# A nanobody against a Vibrio integrase

The starting design is a 118-residue nanobody, modelled against a largely helical patch of a Vibrio site-specific integrase.

Target sequence: MTLLRQQLIDEMAVRRFSPKTHASYLRWVKELSTTYDLSPDLLTDQQISVYLRTLTTERSLSSSTCAQALNAILFFYRAVLNREF

Starting nanobody: EVQLVESGGGLVQAGGSLRLSCAASGSTFRRWAMRWYRQAPGKQRELVASILGQNYIEYVDSVKGRFTISRDNAENTLYLQMNSLKPEDTAVYYCWDRDGGNNFRFYWGQGTQVTVSS

Structure prediction before any mutation:
Amino acid sequence: MTLLRQQLIDEMAVRRFSPKTHASYLRWVKELSTTYDLSPDLLTDQQISVYLRTLTTERSLSSSTCAQALNAILFFYRAVLNREF
Amino acid sequence: EVQLVESGGGLVQAGGSLRLSCAASGSTFRRWAMRWYRQAPGKQRELVASILGQNYIEYVDSVKGRFTISRDNAENTLYLQMNSLKPEDTAVYYCWDRDGGNNFRFYWGQGTQVTVSS
């Protein structure tokens, strides 16, 4: 978590993301990891997909909030882990 | 705030059954990520079963086929049906619940003791 967290910070800094985007992306990736009690690099594609689906089907979060979560998680896996799901 | 209260623990003979309950009170938060953990004396707390949303369920291998996690939305209660109990299932069992709102909060229960005699 600490190494992956720092890598996420570094990737956002290179791209000059706003402080609000930094905070949001860090919180969403931590929330994903905490949901399964696993480091995010250990999560399966199915686990990530289920998590994202439950944001709308179970938690009833707004479309803008779900988009923030999706963008954060996509960015993390692509930029930090070089992975698609 | 939210309080999680476990119940249903006790002393049971090997091969027996128990049903644990975890009631959530004092909140209007939406339950969506819920877990049972257990901690045996001298060991670290371990995940036993989880349910995400309505039906995405996972179990640790040692309890598969014997334990069933479920939820009752009307009663705002999480359950763990434990069948074919073994002495190694002896532990304090805890529920864990994650708020489904946009506040990133989670909660632990106080625990309920399960003791399985041989």

Numbering is sequential along each chain. All structures and binding changes are computed, and none is confirmed by experiment.

In CDR1, Trp32 lies against target Thr35, Tyr51, Thr54, Glu58 and Arg59. In CDR2, Leu52 and Tyr56 flank target Tyr36, while CDR3's Arg98 forms a salt bridge with target Glu31. Mutations are always in the nanobody, and each trial is compared with the baseline, the best design so far.

## Trial 1

What do p.Arg30His in CDR1 and p.Phe104Tyr in CDR3 do?

Result: The pair ranks far lower, with no reliable placement. Arg30 hydrogen-bonds to the backbone of target Glu58, and Phe104 rests on target Arg27, Trp28 and Glu31. Histidine's shorter reach or tyrosine's hydroxyl could be responsible.

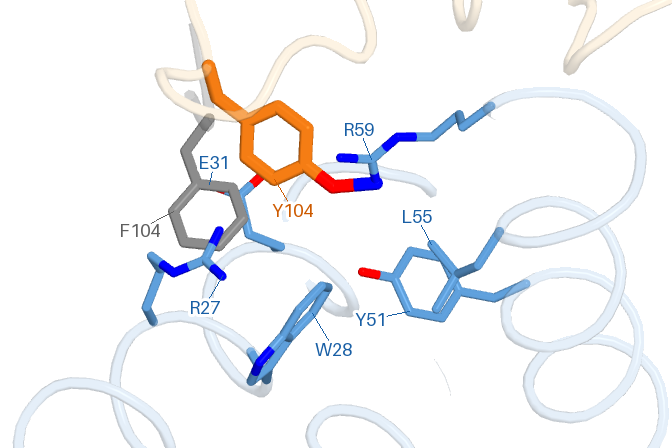
p.Phe104Tyr near target Arg27, Trp28 and Glu31, with the old side chain gray, the new orange and target residues blue. Throughout, dashed lines are the polar contacts of just the one model drawn; the text goes by what most predictions agree on, which may be fewer bonds.

## Trial 2

How does p.Tyr56Ser in CDR2 fare?

Result: It is predicted to be highly damaging, leaving the pose uncertain. Tyr56 covers target Tyr36, Gln46, Gln47 and Val50. Serine retains a hydroxyl, so the missing ring probably matters.

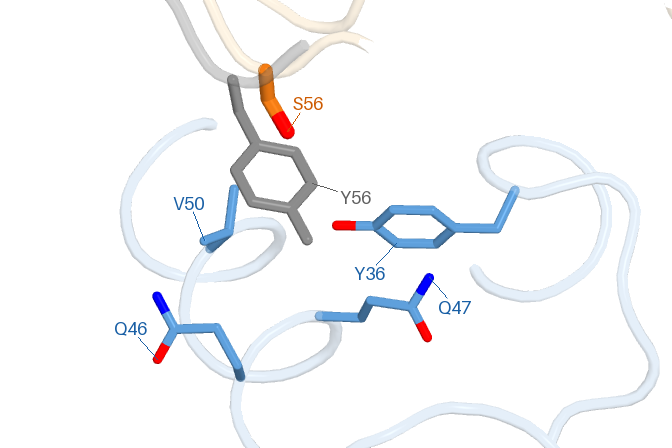
p.Tyr56Ser beside target Tyr36, Gln46, Gln47 and Val50.

## Trial 3

What follows from p.Trp32Tyr and p.Met34Leu in CDR1?

Result: The modelled interaction gets stronger, and both join the baseline. Tyr32 gives up tryptophan's contacts with target Thr35 and Tyr51 but hydrogen-bonds to target Thr54, which may suit this partly polar surface. Position 34 makes no lasting target contact, though an indirect contribution remains possible.

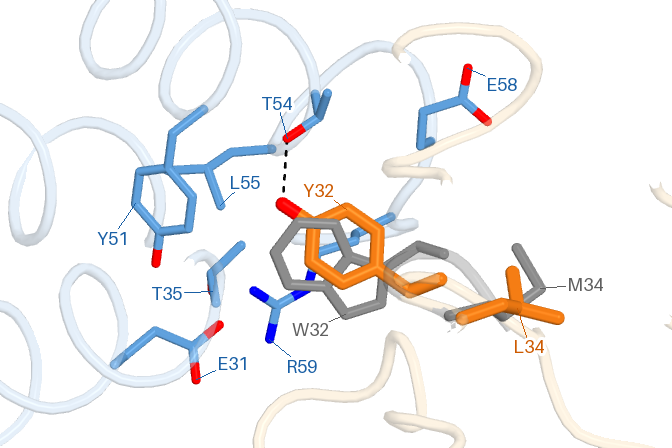
p.Trp32Tyr and p.Met34Leu, with target Tyr51, Thr54, Glu58 and Arg59.

## Trial 4

How do p.Phe29Tyr in CDR1 and p.Gln54Arg in CDR2 compare?

Result: This variant ranks lower. Gln54 hydrogen-bonds to target Glu58 through backbone and side chain, whereas arginine only grazes it despite the opposite charge. Position 29 stays off the target, so the lost bonds are the likelier cause.

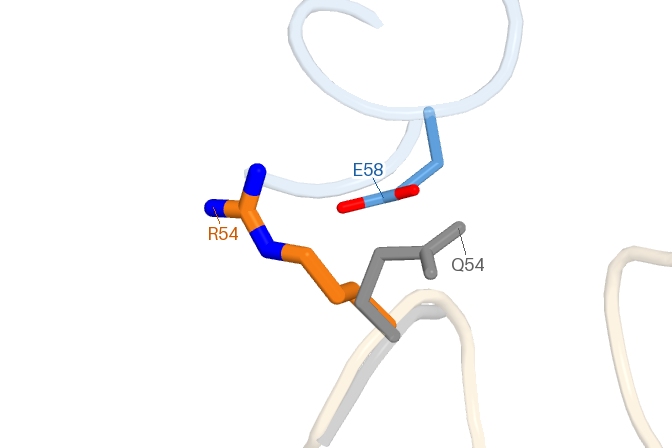
p.Gln54Arg beside target Glu58.

## Trial 5

What about p.Glu58Asn in CDR2 with p.Asn102Phe in CDR3?

Result: The combination is predicted to be harmful. Shortening nanobody residue 58 removes its hydrogen bond to target Gln47. Phe102 trades target Leu61 for Arg27 and Thr65, and Tyr56 leaves target Tyr36 and bonds to target Arg53. The gains apparently fall short of the losses.

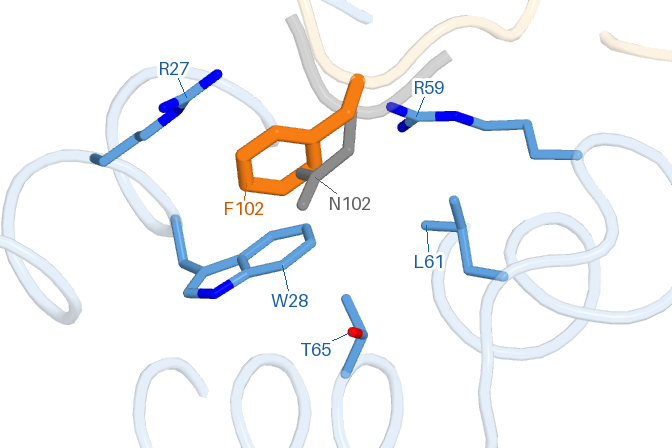
p.Asn102Phe near target Arg27, Leu61 and Thr65.

## Trial 6

What happens with p.Tyr32Gly in CDR1 and p.Trp96Phe in CDR3?

Result: Binding is much less likely, by the model, and no convincing pose emerges. Glycine removes the ring lying on target Thr54, Glu58 and Arg59, plausibly a greater loss than Trp96's glancing contact with target Thr34.

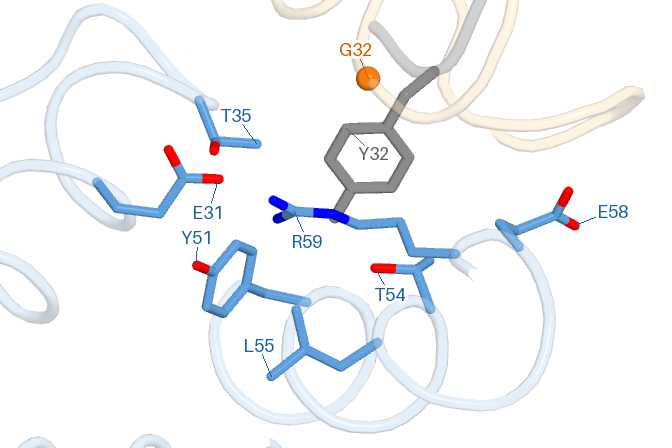
p.Tyr32Gly, overlaid on the baseline pose, near target Thr54, Glu58 and Arg59.

## Trial 7

How do p.Leu52Arg and p.Glu58Phe in CDR2 fare?

Result: They rank far lower, without a dependable pose. Arginine brings charge where leucine nestles against target Thr35, Tyr36 and Thr54, and phenylalanine cannot hydrogen-bond to target Gln47. Either could explain the drop.

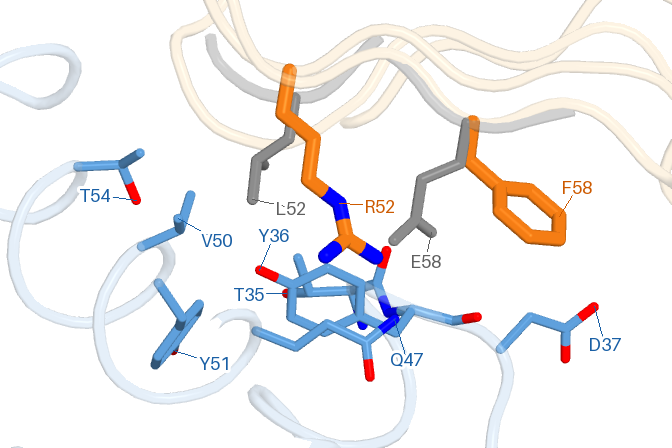
p.Leu52Arg and p.Glu58Phe, overlaid on the baseline pose, near target Thr35, Tyr36 and Gln47.

## Trial 8

What do p.Tyr32Glu in CDR1 and p.Asn102Gln in CDR3 bring?

Result: The prediction is severely damaging, with the placement unresolved. Glutamate replaces a ring with negative charge near target Glu58, possibly causing repulsion. Lengthening Asn102, which touches target Leu61, may also contribute.

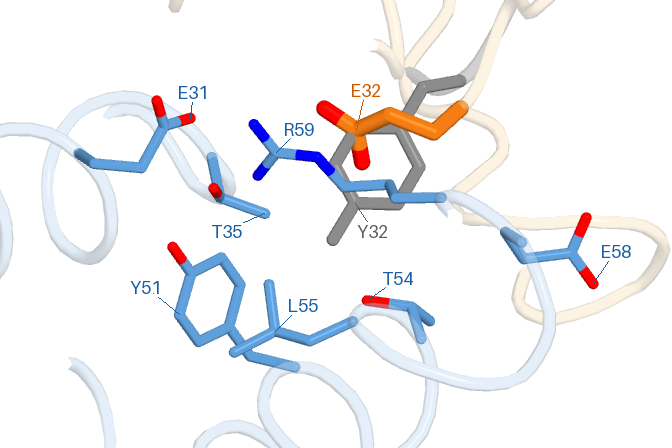
p.Tyr32Glu near target Glu31, Thr54, Glu58 and Arg59.

## Trial 9

What does p.Phe106Tyr in CDR3 do alone?

Result: The modelled interaction gets weaker. Neither ring steadily touches the target, although Tyr56 shifts from target Tyr36 to Thr54. The contacts offer no direct explanation.

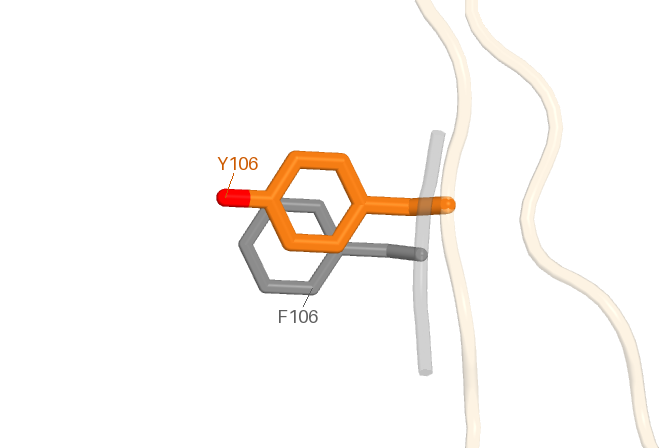
p.Phe106Tyr, with no target residue close enough to draw.

## Trial 10

How about p.Gly53Lys in CDR2 with p.Arg98Tyr in CDR3?

Result: The pair is predicted to be very harmful and yields no trustworthy pose. Gly53 skims target Glu58, where lysine may lack room. Tyrosine replaces Arg98's salt bridge to target Glu31 with a bulky ring, so either site could be crowded.

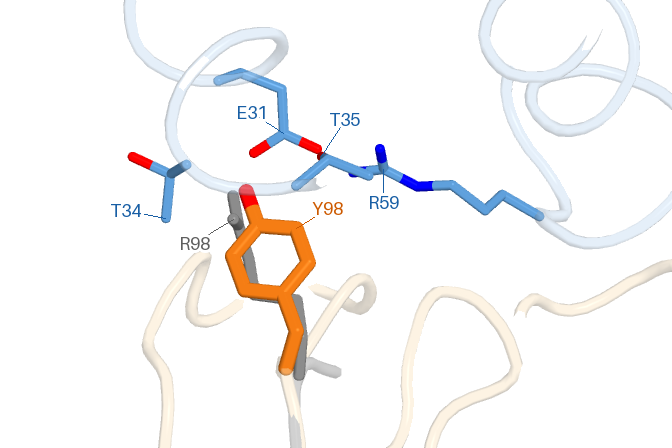
p.Arg98Tyr, overlaid on the baseline pose, near target Glu31, Thr34, Thr35 and Arg59.

## Trial 11

What follows from p.Gln54Lys in CDR2 and p.Phe104Arg in CDR3?

Result: This design is less likely to bind, by the model. Lys54 keeps only the backbone bond to target Glu58. Arg104 forms a salt bridge with target Glu31 but approaches the like-charged target Arg59, which loses its bond to Gly101. These costs may outweigh the bridge.

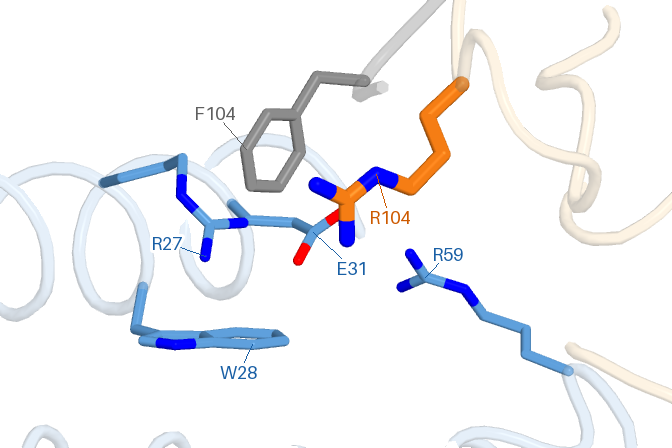
p.Phe104Arg near target Arg27, Glu31 and Arg59.

## Trial 12

How do p.Gln54Glu in CDR2 and p.Asn102Gly in CDR3 compare?

Result: They rank far lower, and the model cannot settle on a pose. Glu54 would face target Glu58, putting like charges where glutamine hydrogen-bonds. Glycine removes the side chain touching target Leu61 and may loosen the loop.

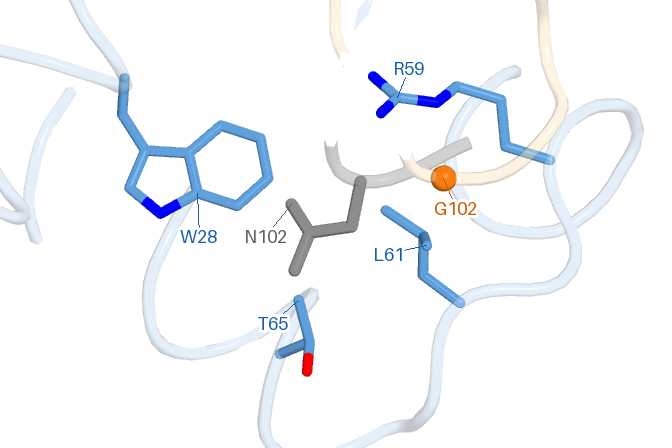
p.Asn102Gly near target Trp28, Arg59, Leu61 and Thr65.

## Trial 13

What does p.Arg98Leu in CDR3 do?

Result: It is predicted to be advantageous and enters the baseline. Leucine forfeits the salt bridge to target Glu31 and only brushes target Thr35, but removes a positive charge near target Arg59. Tyr32 gains target Thr35 and Phe104 gains target Thr34, while Tyr56 and Gly101 lose contacts. Less repulsion and rearranged packing plausibly repay the bridge.

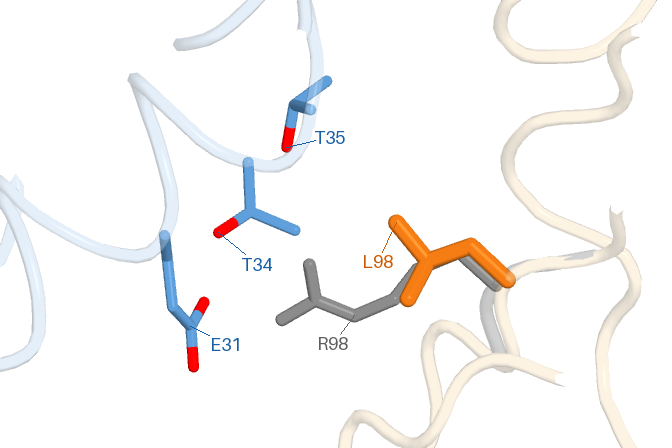
p.Arg98Leu near target Glu31, Thr34 and Thr35.

## Trial 14

What happens with p.Leu98Asp and p.Gly100Val in CDR3?

Result: The modelled interaction gets much weaker, with no credible pose. Aspartate could repel target Glu31. Valine could restrict the backbone through which Gly100 hydrogen-bonds to target Arg59.

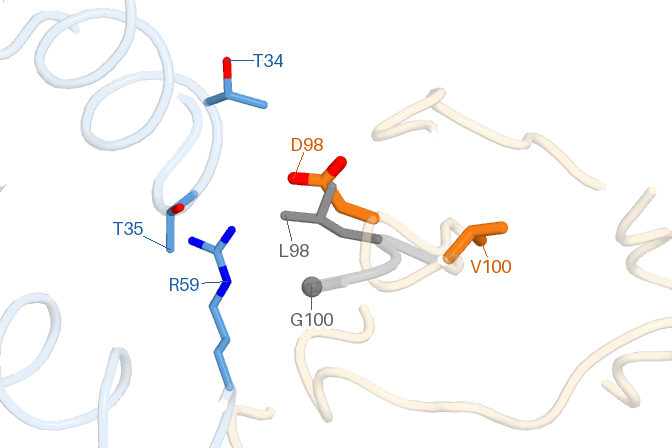
p.Leu98Asp and p.Gly100Val, overlaid on the baseline pose, near target Thr34, Thr35 and Arg59.

## Trial 15

What about p.Tyr32Ser in CDR1 with p.Phe104Arg in CDR3?

Result: Predicted binding is far less likely, and the pose is indeterminate. Both rings lying against target Arg59 disappear. Serine is probably too short to replace tyrosine's bond to target Thr54, and arginine may repel target Arg59.

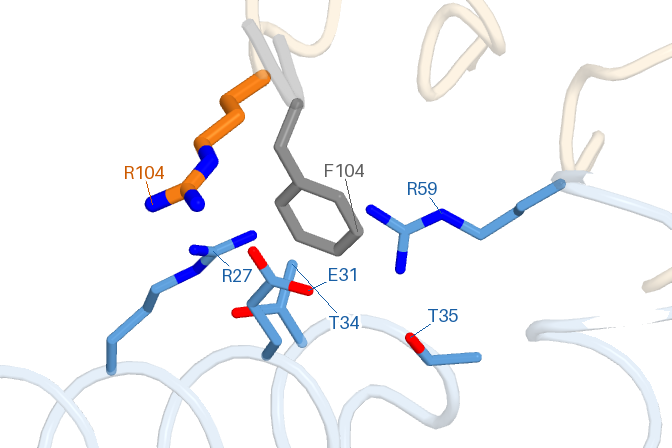
p.Phe104Arg, overlaid on the baseline pose, near target Glu31, Thr34 and Arg59.

## Trial 16

How do p.Phe29Tyr in CDR1 and p.Phe106Tyr in CDR3 fare?

Result: Together they are predicted to be helpful, and both join the baseline. Tyr29 makes no steady contact and Tyr106 only grazes target Thr34, but Gln54 regains a hydrogen bond to target Glu58 and Tyr56 returns to target Tyr36. The effect looks indirect. Both appeared in lower-ranking variants before Leu98 arrived, so context seems to matter.

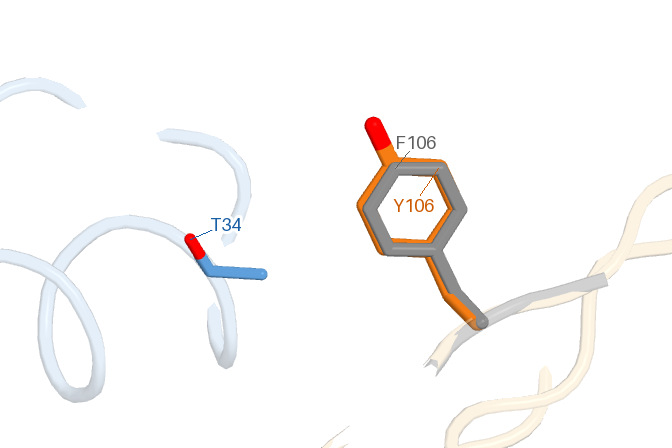
p.Phe106Tyr beside target Thr34.

## Trial 17

What do p.Tyr32Trp in CDR1 and p.Glu58Met in CDR2 bring?

Result: The variant ranks far lower. Trp32 reaches target Tyr51 but loses the bond to target Thr54. Met58 exchanges the bond to target Gln47 for contact with target Tyr36, and Gln54 releases target Glu58. New contacts, including Tyr56's bond to target Arg53, apparently cannot compensate.

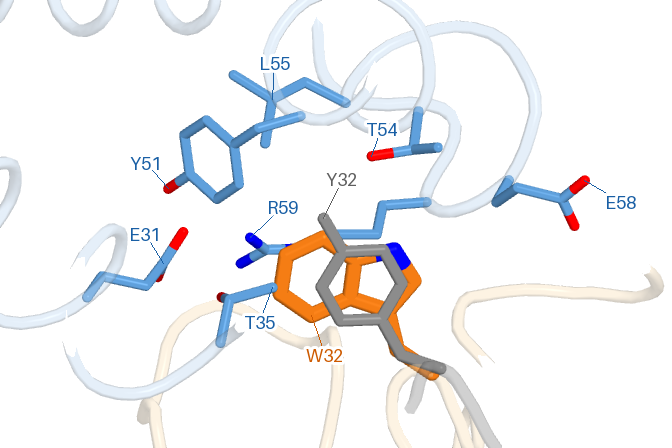
p.Tyr32Trp near target Thr35, Tyr51, Thr54 and Arg59.

## Trial 18

What follows from p.Arg30Lys in CDR1 and p.Leu98Ile in CDR3?

Result: The pair is predicted to be damaging. Lys30 swaps contact with target Arg59 for a bond to target Glu58's backbone, and Ile98 meets target Thr34. Meanwhile Tyr32, Gln54 and Tyr56 lose contacts with target Thr35, Glu58 and Tyr36 respectively, suggesting that even conservative substitutions can unsettle the fit.

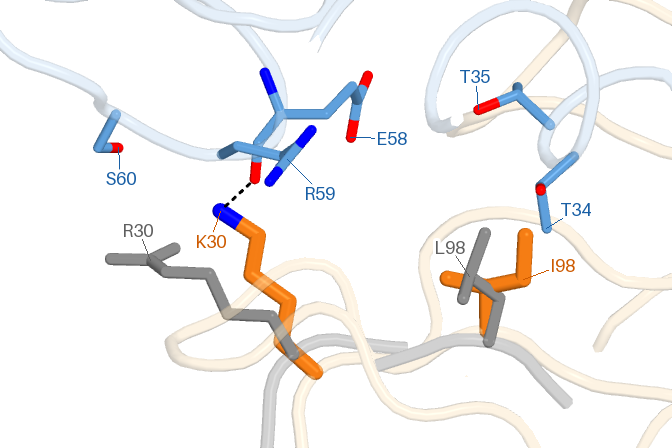
p.Arg30Lys and p.Leu98Ile near target Thr34, Thr35, Glu58 and Arg59.

## What the predictions favor

The best design comes from trial 16 and carries p.Phe29Tyr, p.Trp32Tyr, p.Met34Leu, p.Arg98Leu and p.Phe106Tyr. It ranks far higher than the start, with a confidently modelled interface.

Final nanobody: EVQLVESGGGLVQAGGSLRLSCAASGSTYRRYALRWYRQAPGKQRELVASILGQNYIEYVDSVKGRFTISRDNAENTLYLQMNSLKPEDTAVYYCWDLDGGNNFRYYWGQGTQVTVSS

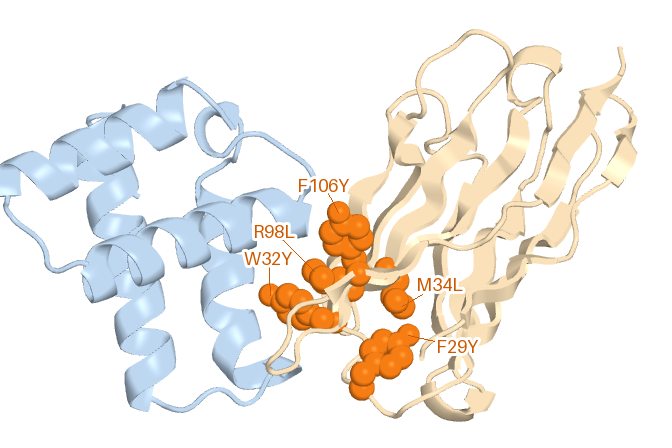
The final complex, with the target pale blue, the nanobody pale orange and mutated side chains as orange spheres.

The predictions favor rings on the target's helices: Tyr32 bonding to target Thr54, Tyr56 covering target Tyr36 and Val50, and Phe104 spanning target Glu31, Thr34 and Arg59. Nonpolar Leu52 sits against target Thr35 and Tyr36.

Polar contacts complete the fit. Neutral Gln54 bonds to target Glu58, the nanobody's Glu58 to target Gln47, and Gly100's backbone to target Arg59. Arg35 and Tyr37, never varied, engage target Asp37.

Position 98 does best with leucine, even at the cost of a salt bridge. The predictions discourage removing the ring at 56 and, less certainly because those mutations come in pairs, shrinking 32, adding charge at 52, 54 or 104, or enlarging the glycines at 53 and 100.